Interviewer: The target is the CRISPR-associated endoribonuclease Cas2 from Thermoprotei: MRVLVIYDISDNAIRSKLADDLIRLGLTRIQRSAFMGYINSSRWKDLVRVCQRWCRGPNDVIHIVPLCDYDWRKVRVFGRPYSHKPLGSGVITYV

The starting design is a 92-residue minibinder: MDSPEDEAFMKRHSMSRAQMASLARNLATMLRGLEEDLREGEESGALSPEESAARRRIIRLFRAMIAVLRAHRDEPTLTYAEFNRAKARELQ

A model of the two together, with the target as the first chain:
């Protein structure tokens, strides 16, 4: 399954741990707080657990958005590493 | 190419009205950043034609997702199967 993971996490340390875990799951960073990639069925539960582990603050939110297979292989972005800037938001997850 | 498991998952799971609104807001904020980054990269000459095209595809994807979420804002729920079908129509 192809997914877009976007988040708004206030705590810098928690946000960095989330990003590290998303990279470990094989997702590619496309923006400061956005990752995209392929998650097979064996790793879907791991993605959900990672998001549940790190979505802790009162205004933190993580979206997992399932996508169709077409075109989005071309969504890899070339360029500079993104910086992390926290913003507060409500807690919303999808599973 | 979608597996049968992926299709079943997307038909079974949905977004509430509140989740659609939150996702649309977050996508809109990120879209503004993506558009600014593209504009700066093209103006500076730092992007190859291939890099520019790849970034424009991401921008089109975000615009399509936002358009679908806003068009369905009055519905109580939207399944991911419905969301992806409507998004595909927006991209055509």
């Amino acid at each position: 399954m192809r997914v877009l993971v976007i988040y708004d996490i206030s705590d810098n340390a928690i946000r960095s741990k989330l990003a590290d875990d998303l990279i470990r799951l094989g997702l590619t960073r496309i923006q400061r707080s956005a990752f995209m990639g392929y998650i097979n069925s064996s790793r879907w539960k791991d993605l959900v657990r990672v998001c549940q582990r790190w979505c802790r603050g009162p205004n933190d939110v993580i979206h997992i958005v399932p996508l169709c297979d077409y075109d989005w292989r071309k969504v890899r972005v070339f360029g500079r590493p993104y910086s992390h800037k926290p913003l507060g938001s409500g807690v919303i997850t999808y599973v | 190419m979608d597996s049968p498991e992926d299709e079943a998952f997307m038909k079974r799971h949905s977004m509430s009205r509140a989740q659609m609104a939150s996702l649309a807001r977050n996508l809109a904020t990120m879209l503004r950043g993506l558009e600014e980054d593209l504009r700066e990269g093209e103006e500076s000459g730092a992007l190859s034609p291939e890099e520019s095209a790849a970034r424009r595809r991401i921008i089109r994807l975000f615009r399509a997702m936002i358009a679908v979420l806003r068009a369905h804002r009055d519905e109580p729920t939207l399944t991911y199967a419905e969301f992806n079908r409507a998004k595909a129509r927006e991209l055509q």

Where do they meet?

Designer: Binder helices 2 and 3 cover target strands bearing L4, I6, I30, Q31 and H63. Helix 4 follows the target from V65 to Y70, and helix 1 reaches target M1 and W44. Every structure and outcome here is a computer prediction, not a measurement.

Interviewer: With that design as the baseline, what does H13->Y + R85->A do?

Designer: Predicted affinity falls sharply. Neither the binder's loop residue H13 nor R85 in helix 4 touches the target consistently, and the variant cannot be placed reliably, so contacts don't explain the drop.

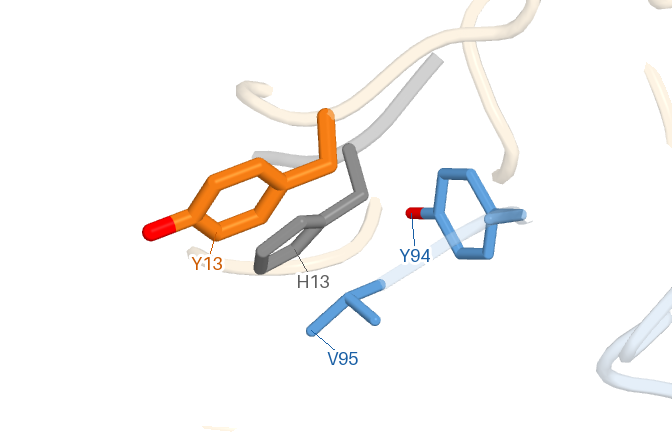
H13->Y overlaid on the earlier pose, with the old side chain gray, the new one orange and target Y94 and V95 blue. The close-ups each come from a single predicted structure, whose polar contacts are dashed; a bond that most other predictions lack is treated as absent in the text.

Interviewer: And H13->M + N84->I?

Designer: It ranks far lower, with no dependable binding mode. In helix 4, N84 hydrogen-bonds to the target's P66 backbone and rests against L67 and C68. Isoleucine's side chain cannot make that bond, though either edit could be responsible.

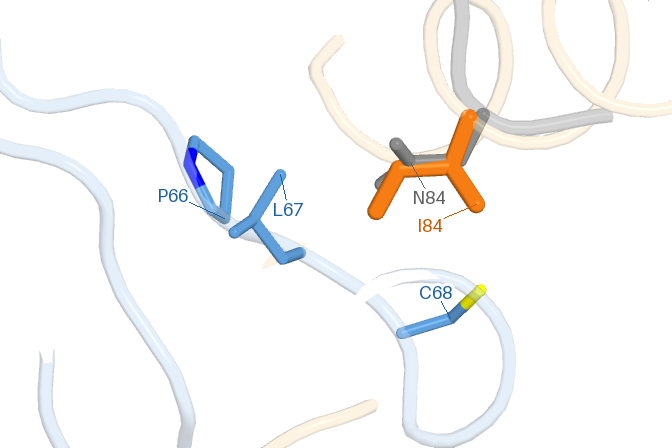
N84->I beside target P66, L67 and C68.

Interviewer: What about L23->P?

Designer: That is predicted to diminish binding greatly, leaving the pose uncertain. L23 sits against target I6, H63 and V65. Proline probably both removes that packing and distorts helix 2.

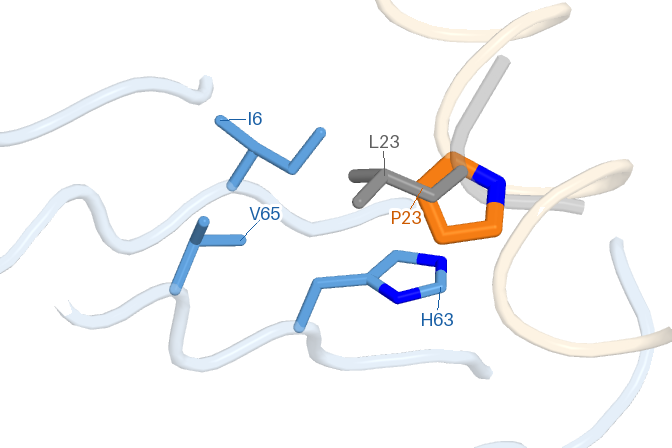
L23->P on the earlier pose, with target I6, H63 and V65.

Interviewer: How does L34->Y fare?

Designer: It ranks much lower. L34, in helix 2, lies against target Q31. A rigid aromatic ring may not fit there, but there is no trustworthy pose to confirm it.

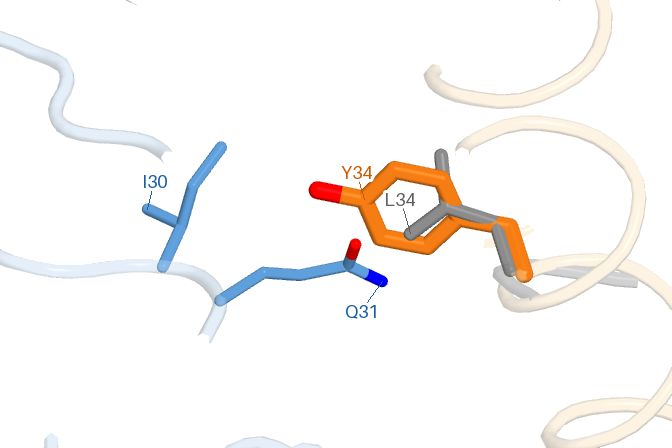
L34->Y near target I30 and Q31.

Interviewer: What happens with F9->N + N84->V?

Designer: Predicted affinity falls steeply, and no clear pose emerges. F9 in helix 1 covers target M1 and W44. The pair gives up both that hydrophobic ring and the hydrogen-bonding amide at 84, so the costs can't be separated.

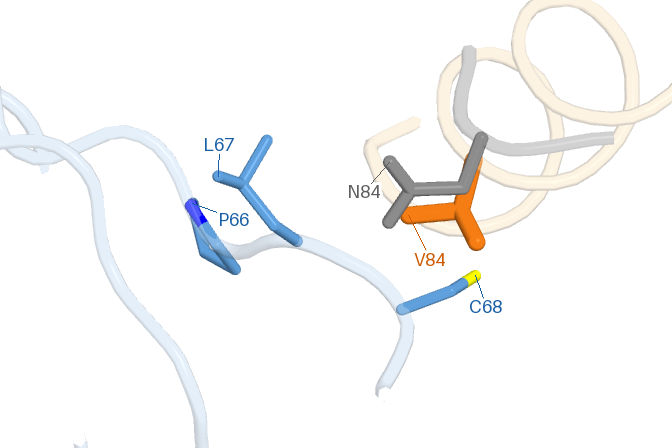
N84->V on the earlier pose, with target P66, L67 and C68.

Interviewer: And R55->A?

Designer: It ranks higher and becomes the baseline. R55 in helix 3 only grazes target G79, and alanine makes no lasting contact. Binder I58 gains packing against target I30, while binder E51 loses it against target F78. Removing the long, charged side chain may let the helix settle differently.

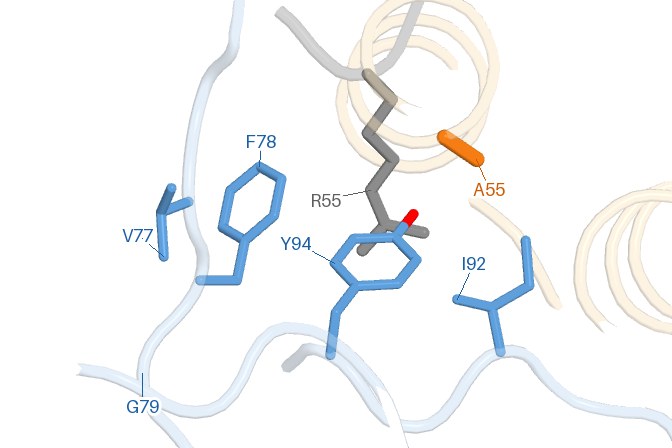
R55->A near target V77, F78 and G79.

Interviewer: What does M30->L do?

Designer: Predicted affinity rises, so it joins A55 in the baseline. In helix 2, methionine touches target I6 and S33. Leucine keeps I6 and meets target Q31, adding a backbone hydrogen bond to it. The pose shifts, and binder L34 eases off that glutamine. The shorter side chain may seat the helix better.

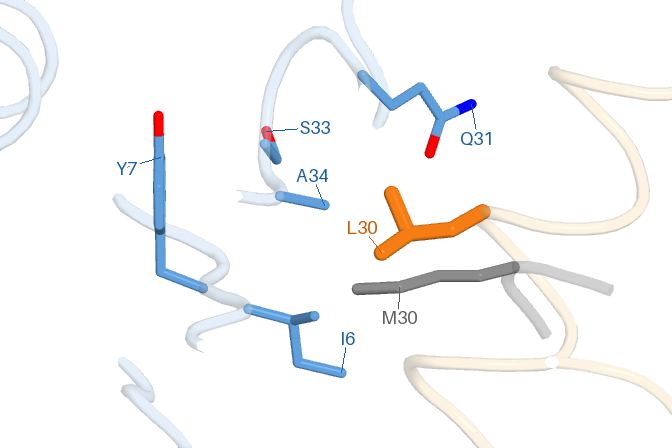
M30->L among target I6, Q31 and S33.

Interviewer: How about Y80->F?

Designer: The ranking hardly moves, and the baseline stays. This helix 4 ring keeps target P66 and adds V65, but the binder shifts and its F62 leaves target L4. The hydroxyl appears dispensable.

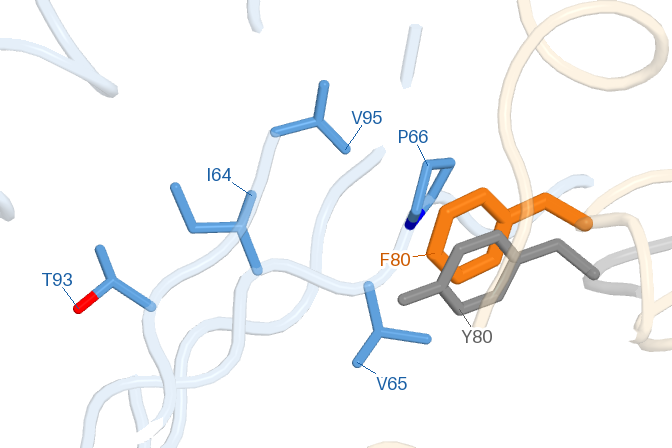
Y80->F beside target V65 and P66.

Interviewer: And E51->Q?

Designer: Predicted affinity holds level, so the edit isn't kept. E51 in helix 3 just brushes target F78, and glutamine finds no regular partner. The charge seems to matter little in this baseline.

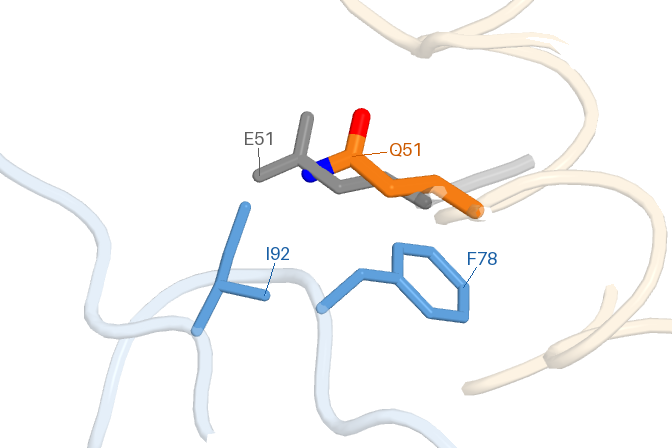
E51->Q near target F78 and I92.

Interviewer: What comes of R57->A?

Designer: It ranks about the same and isn't adopted. Helix 3 loses a faint touch on target V75. As the pose shifts, binder K87 gains a salt bridge to target D71 and binder M10 leaves target C68, changes that may offset each other.

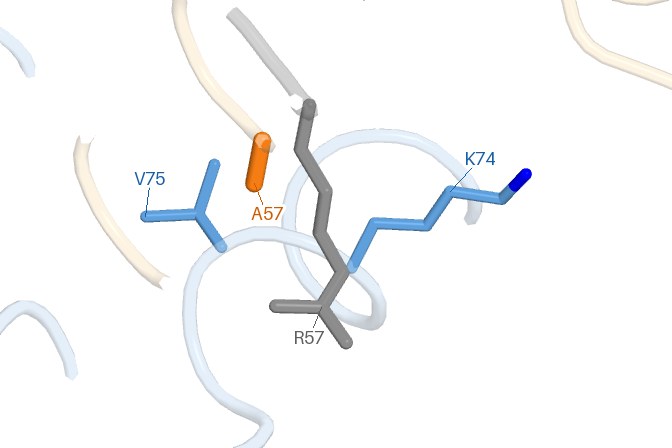
R57->A beside target K74 and V75.

Interviewer: What about F9->V + L34->N?

Designer: The pair is predicted to diminish binding. Valine keeps target M1 but loses W44. In a shifted pose, N34 hydrogen-bonds to target Q31, and binder N26 to target H63. Those bonds may not repay the lost hydrophobic surface, though neither edit is isolated.

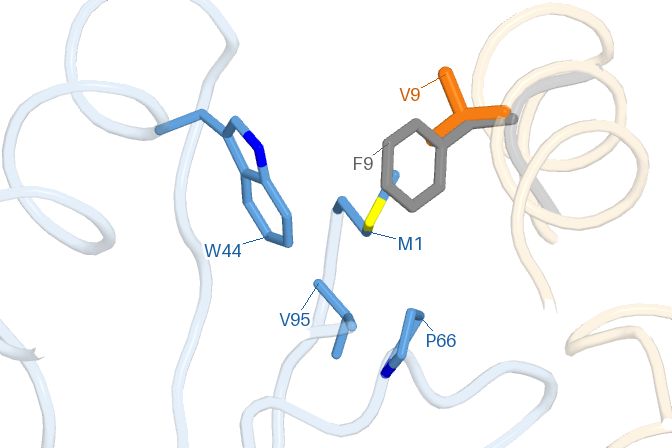
F9->V with target M1 and W44.

Interviewer: And A55->I + F83->V?

Designer: Predicted affinity falls a long way, without a credible pose. F83 in helix 4 leans on target V65, which valine may not reach. Position 55 also regains bulk, and both new side chains are beta-branched, which helices tend to disfavor. Either edit could contribute.

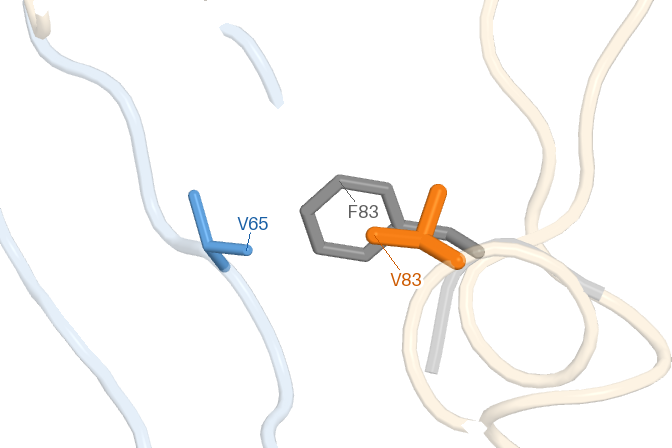
F83->V on the earlier pose, with target V65.

Interviewer: How does N26->H + Y80->F compare?

Designer: It ranks lower. In helix 2, histidine adds target V61 to asparagine's contact with H63. F80 adds target V65, while binder M10 loses target C68. Since Y80->F alone is neutral, the cost probably comes from histidine in these surroundings or from the combination.

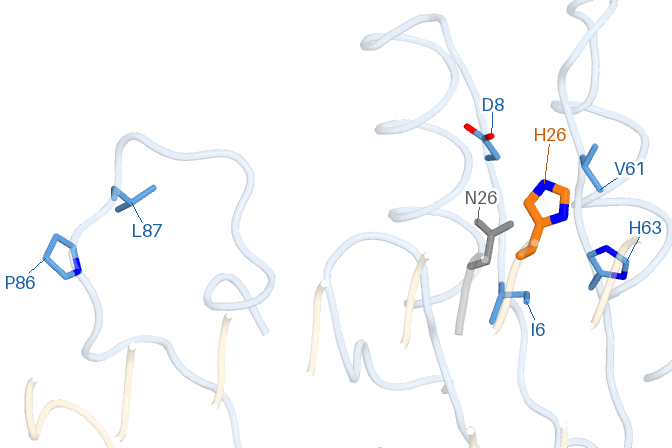
N26->H near target D8, V61 and H63.

Interviewer: What does D2->L + R57->A do?

Designer: Predicted binding is essentially unchanged, and the baseline stands. In the opening loop, leucine keeps target C68 and removes a repulsion with target D69, but also loses a hydrogen bond to its backbone, perhaps an even trade. A57's backbone bonds to target Y70, which binder L61 now touches too, without net benefit.

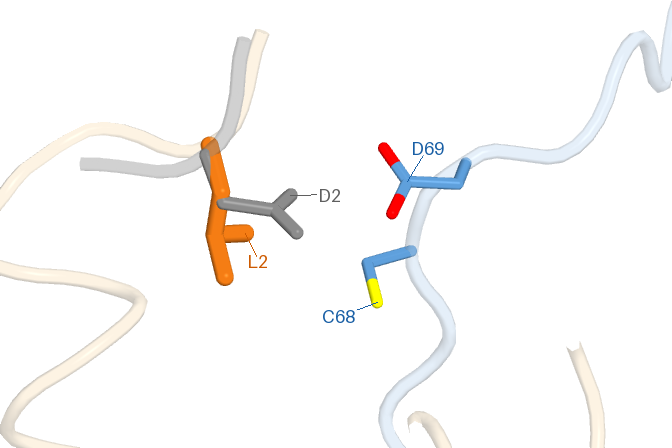
D2->L beside target C68 and D69.

Interviewer: And Y80->R?

Designer: That variant ranks far lower, and its placement is unreliable. Tyrosine rests on target P66. Since phenylalanine serves about equally well, this spot seems to suit an aromatic ring much better than a flexible, charged chain.

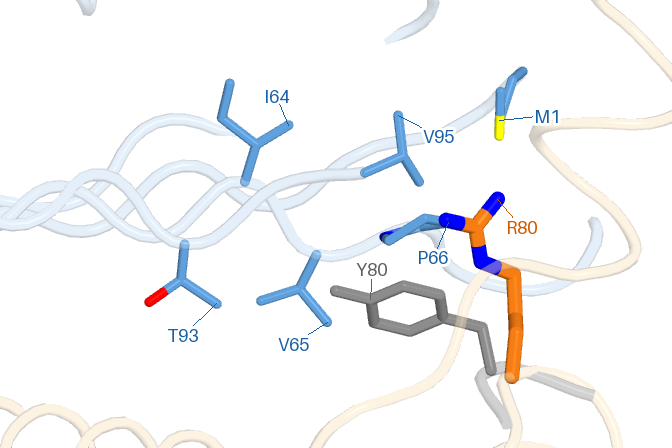
Y80->R on the earlier pose, with target V65 and P66.

Interviewer: What about the binder's M1->K?

Designer: Predicted affinity is steady, so methionine stays. It skims target D69, while lysine makes a backbone hydrogen bond there. A bond at a presumably mobile chain end may be worth little.

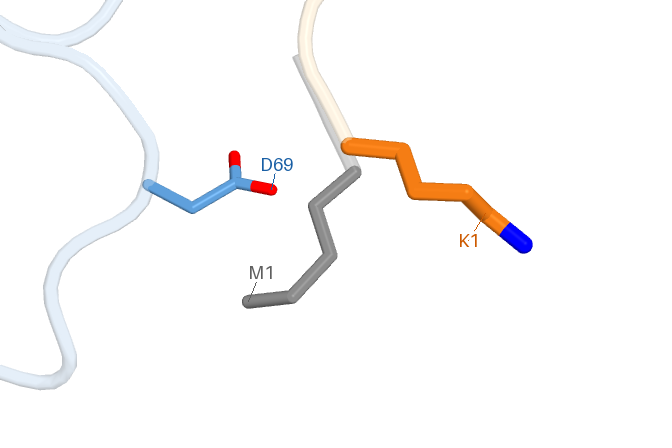
Binder M1->K beside target D69.

Interviewer: How does N26->Y + I58->W fare?

Designer: Predicted affinity falls. Tyrosine trades target H63 for V61 and a hydrogen bond to D8. In helix 3, tryptophan keeps target I30 and V75 and adds M36 and W72. Despite further gains nearby, binder L23 loses target I6, and binder F62 and M65 lose target L4. The larger rings may prop the helices off that hydrophobic patch.

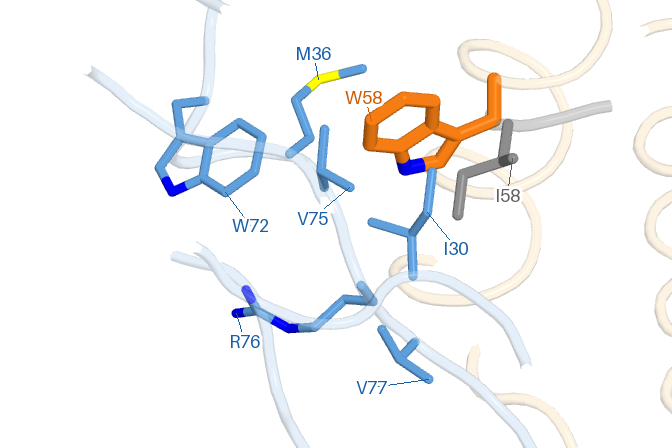
I58->W among target I30, M36, W72 and V75.

Interviewer: And E51->L + N84->M?

Designer: Together they are predicted to diminish binding severely. Position 51 loses only a glancing contact with target F78. Methionine, however, gives up N84's hydrogen bonds to the target backbone at P66 and C68, touching D69 instead. The binder shifts, and its F9 leaves target M1. The lost amide is the likelier cause, though it isn't isolated.

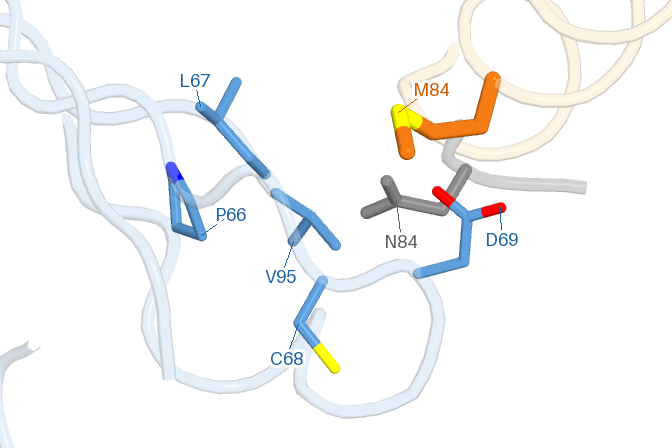
N84->M near target P66, C68 and D69.

Interviewer: What happens with N26->H + L30->T?

Designer: The pair is predicted to boost binding and enters the baseline. Position 26 moves from target H63 to I6, D8 and V61. Threonine keeps target I6 and Q31, without leucine's backbone hydrogen bond. In the shifted pose, binder L34 meets target Q31, binder D37 hydrogen-bonds to it, and binder R57 reaches target V75, though binder L23 loses target I6. Histidine ranks lower in the variant with L30 and F80, so the smaller threonine may give it room.

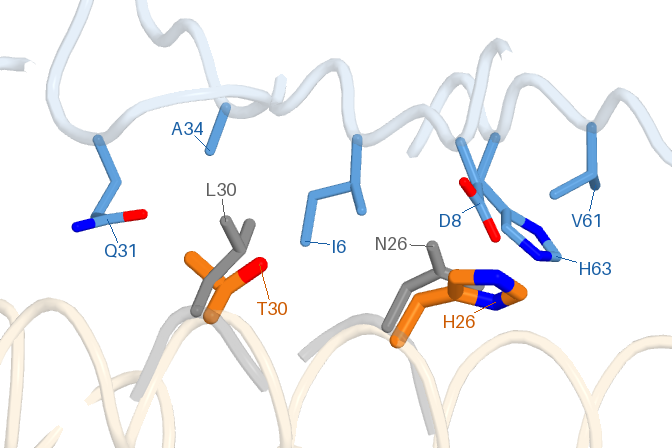
N26->H + L30->T, with the old binder overlaid on the new pose, near target I6, D8, Q31 and V61.

Interviewer: Which design ranks highest overall?

Designer: That one, far above the start and with a confidently predicted interface. It carries H26, T30 and A55: MDSPEDEAFMKRHSMSRAQMASLARHLATTLRGLEEDLREGEESGALSPEESAAARRIIRLFRAMIAVLRAHRDEPTLTYAEFNRAKARELQ

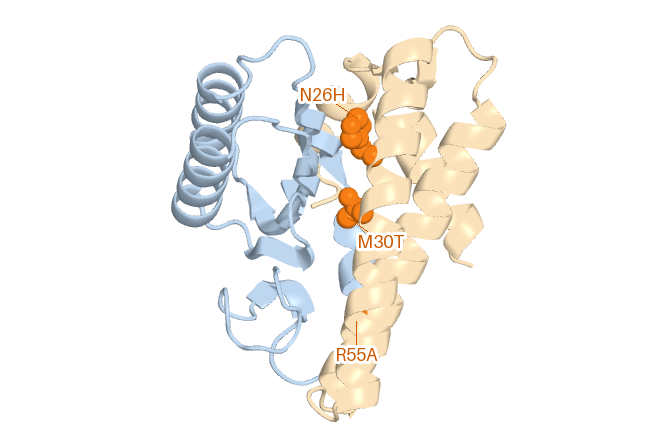
The final complex, with the target pale blue, the binder pale orange and side chains that differ from the start as orange spheres.

Interviewer: So what does this target want from a binder?

Designer: The predictions favor hydrophobic cover over target L4, I6, I30 and V65, supplied by binder L23, L27, I58, F62, M65 and F83. They favor aromatic rings at binder 9, against target M1 and W44, and at binder 80, against target P66. Asparagine at 84 bonds to the target backbone, and every variant replacing it ranks far lower, though always alongside another edit.

They also favor histidine at 26 paired with threonine at 30, and a small residue at 55. Binder positions 1, 2, 51 and 57 appear more tolerant. They argue against proline at 23, tyrosine at 34, arginine at 80, and large rings at 26 and 58 together, where new contacts seem to come at the expense of central packing.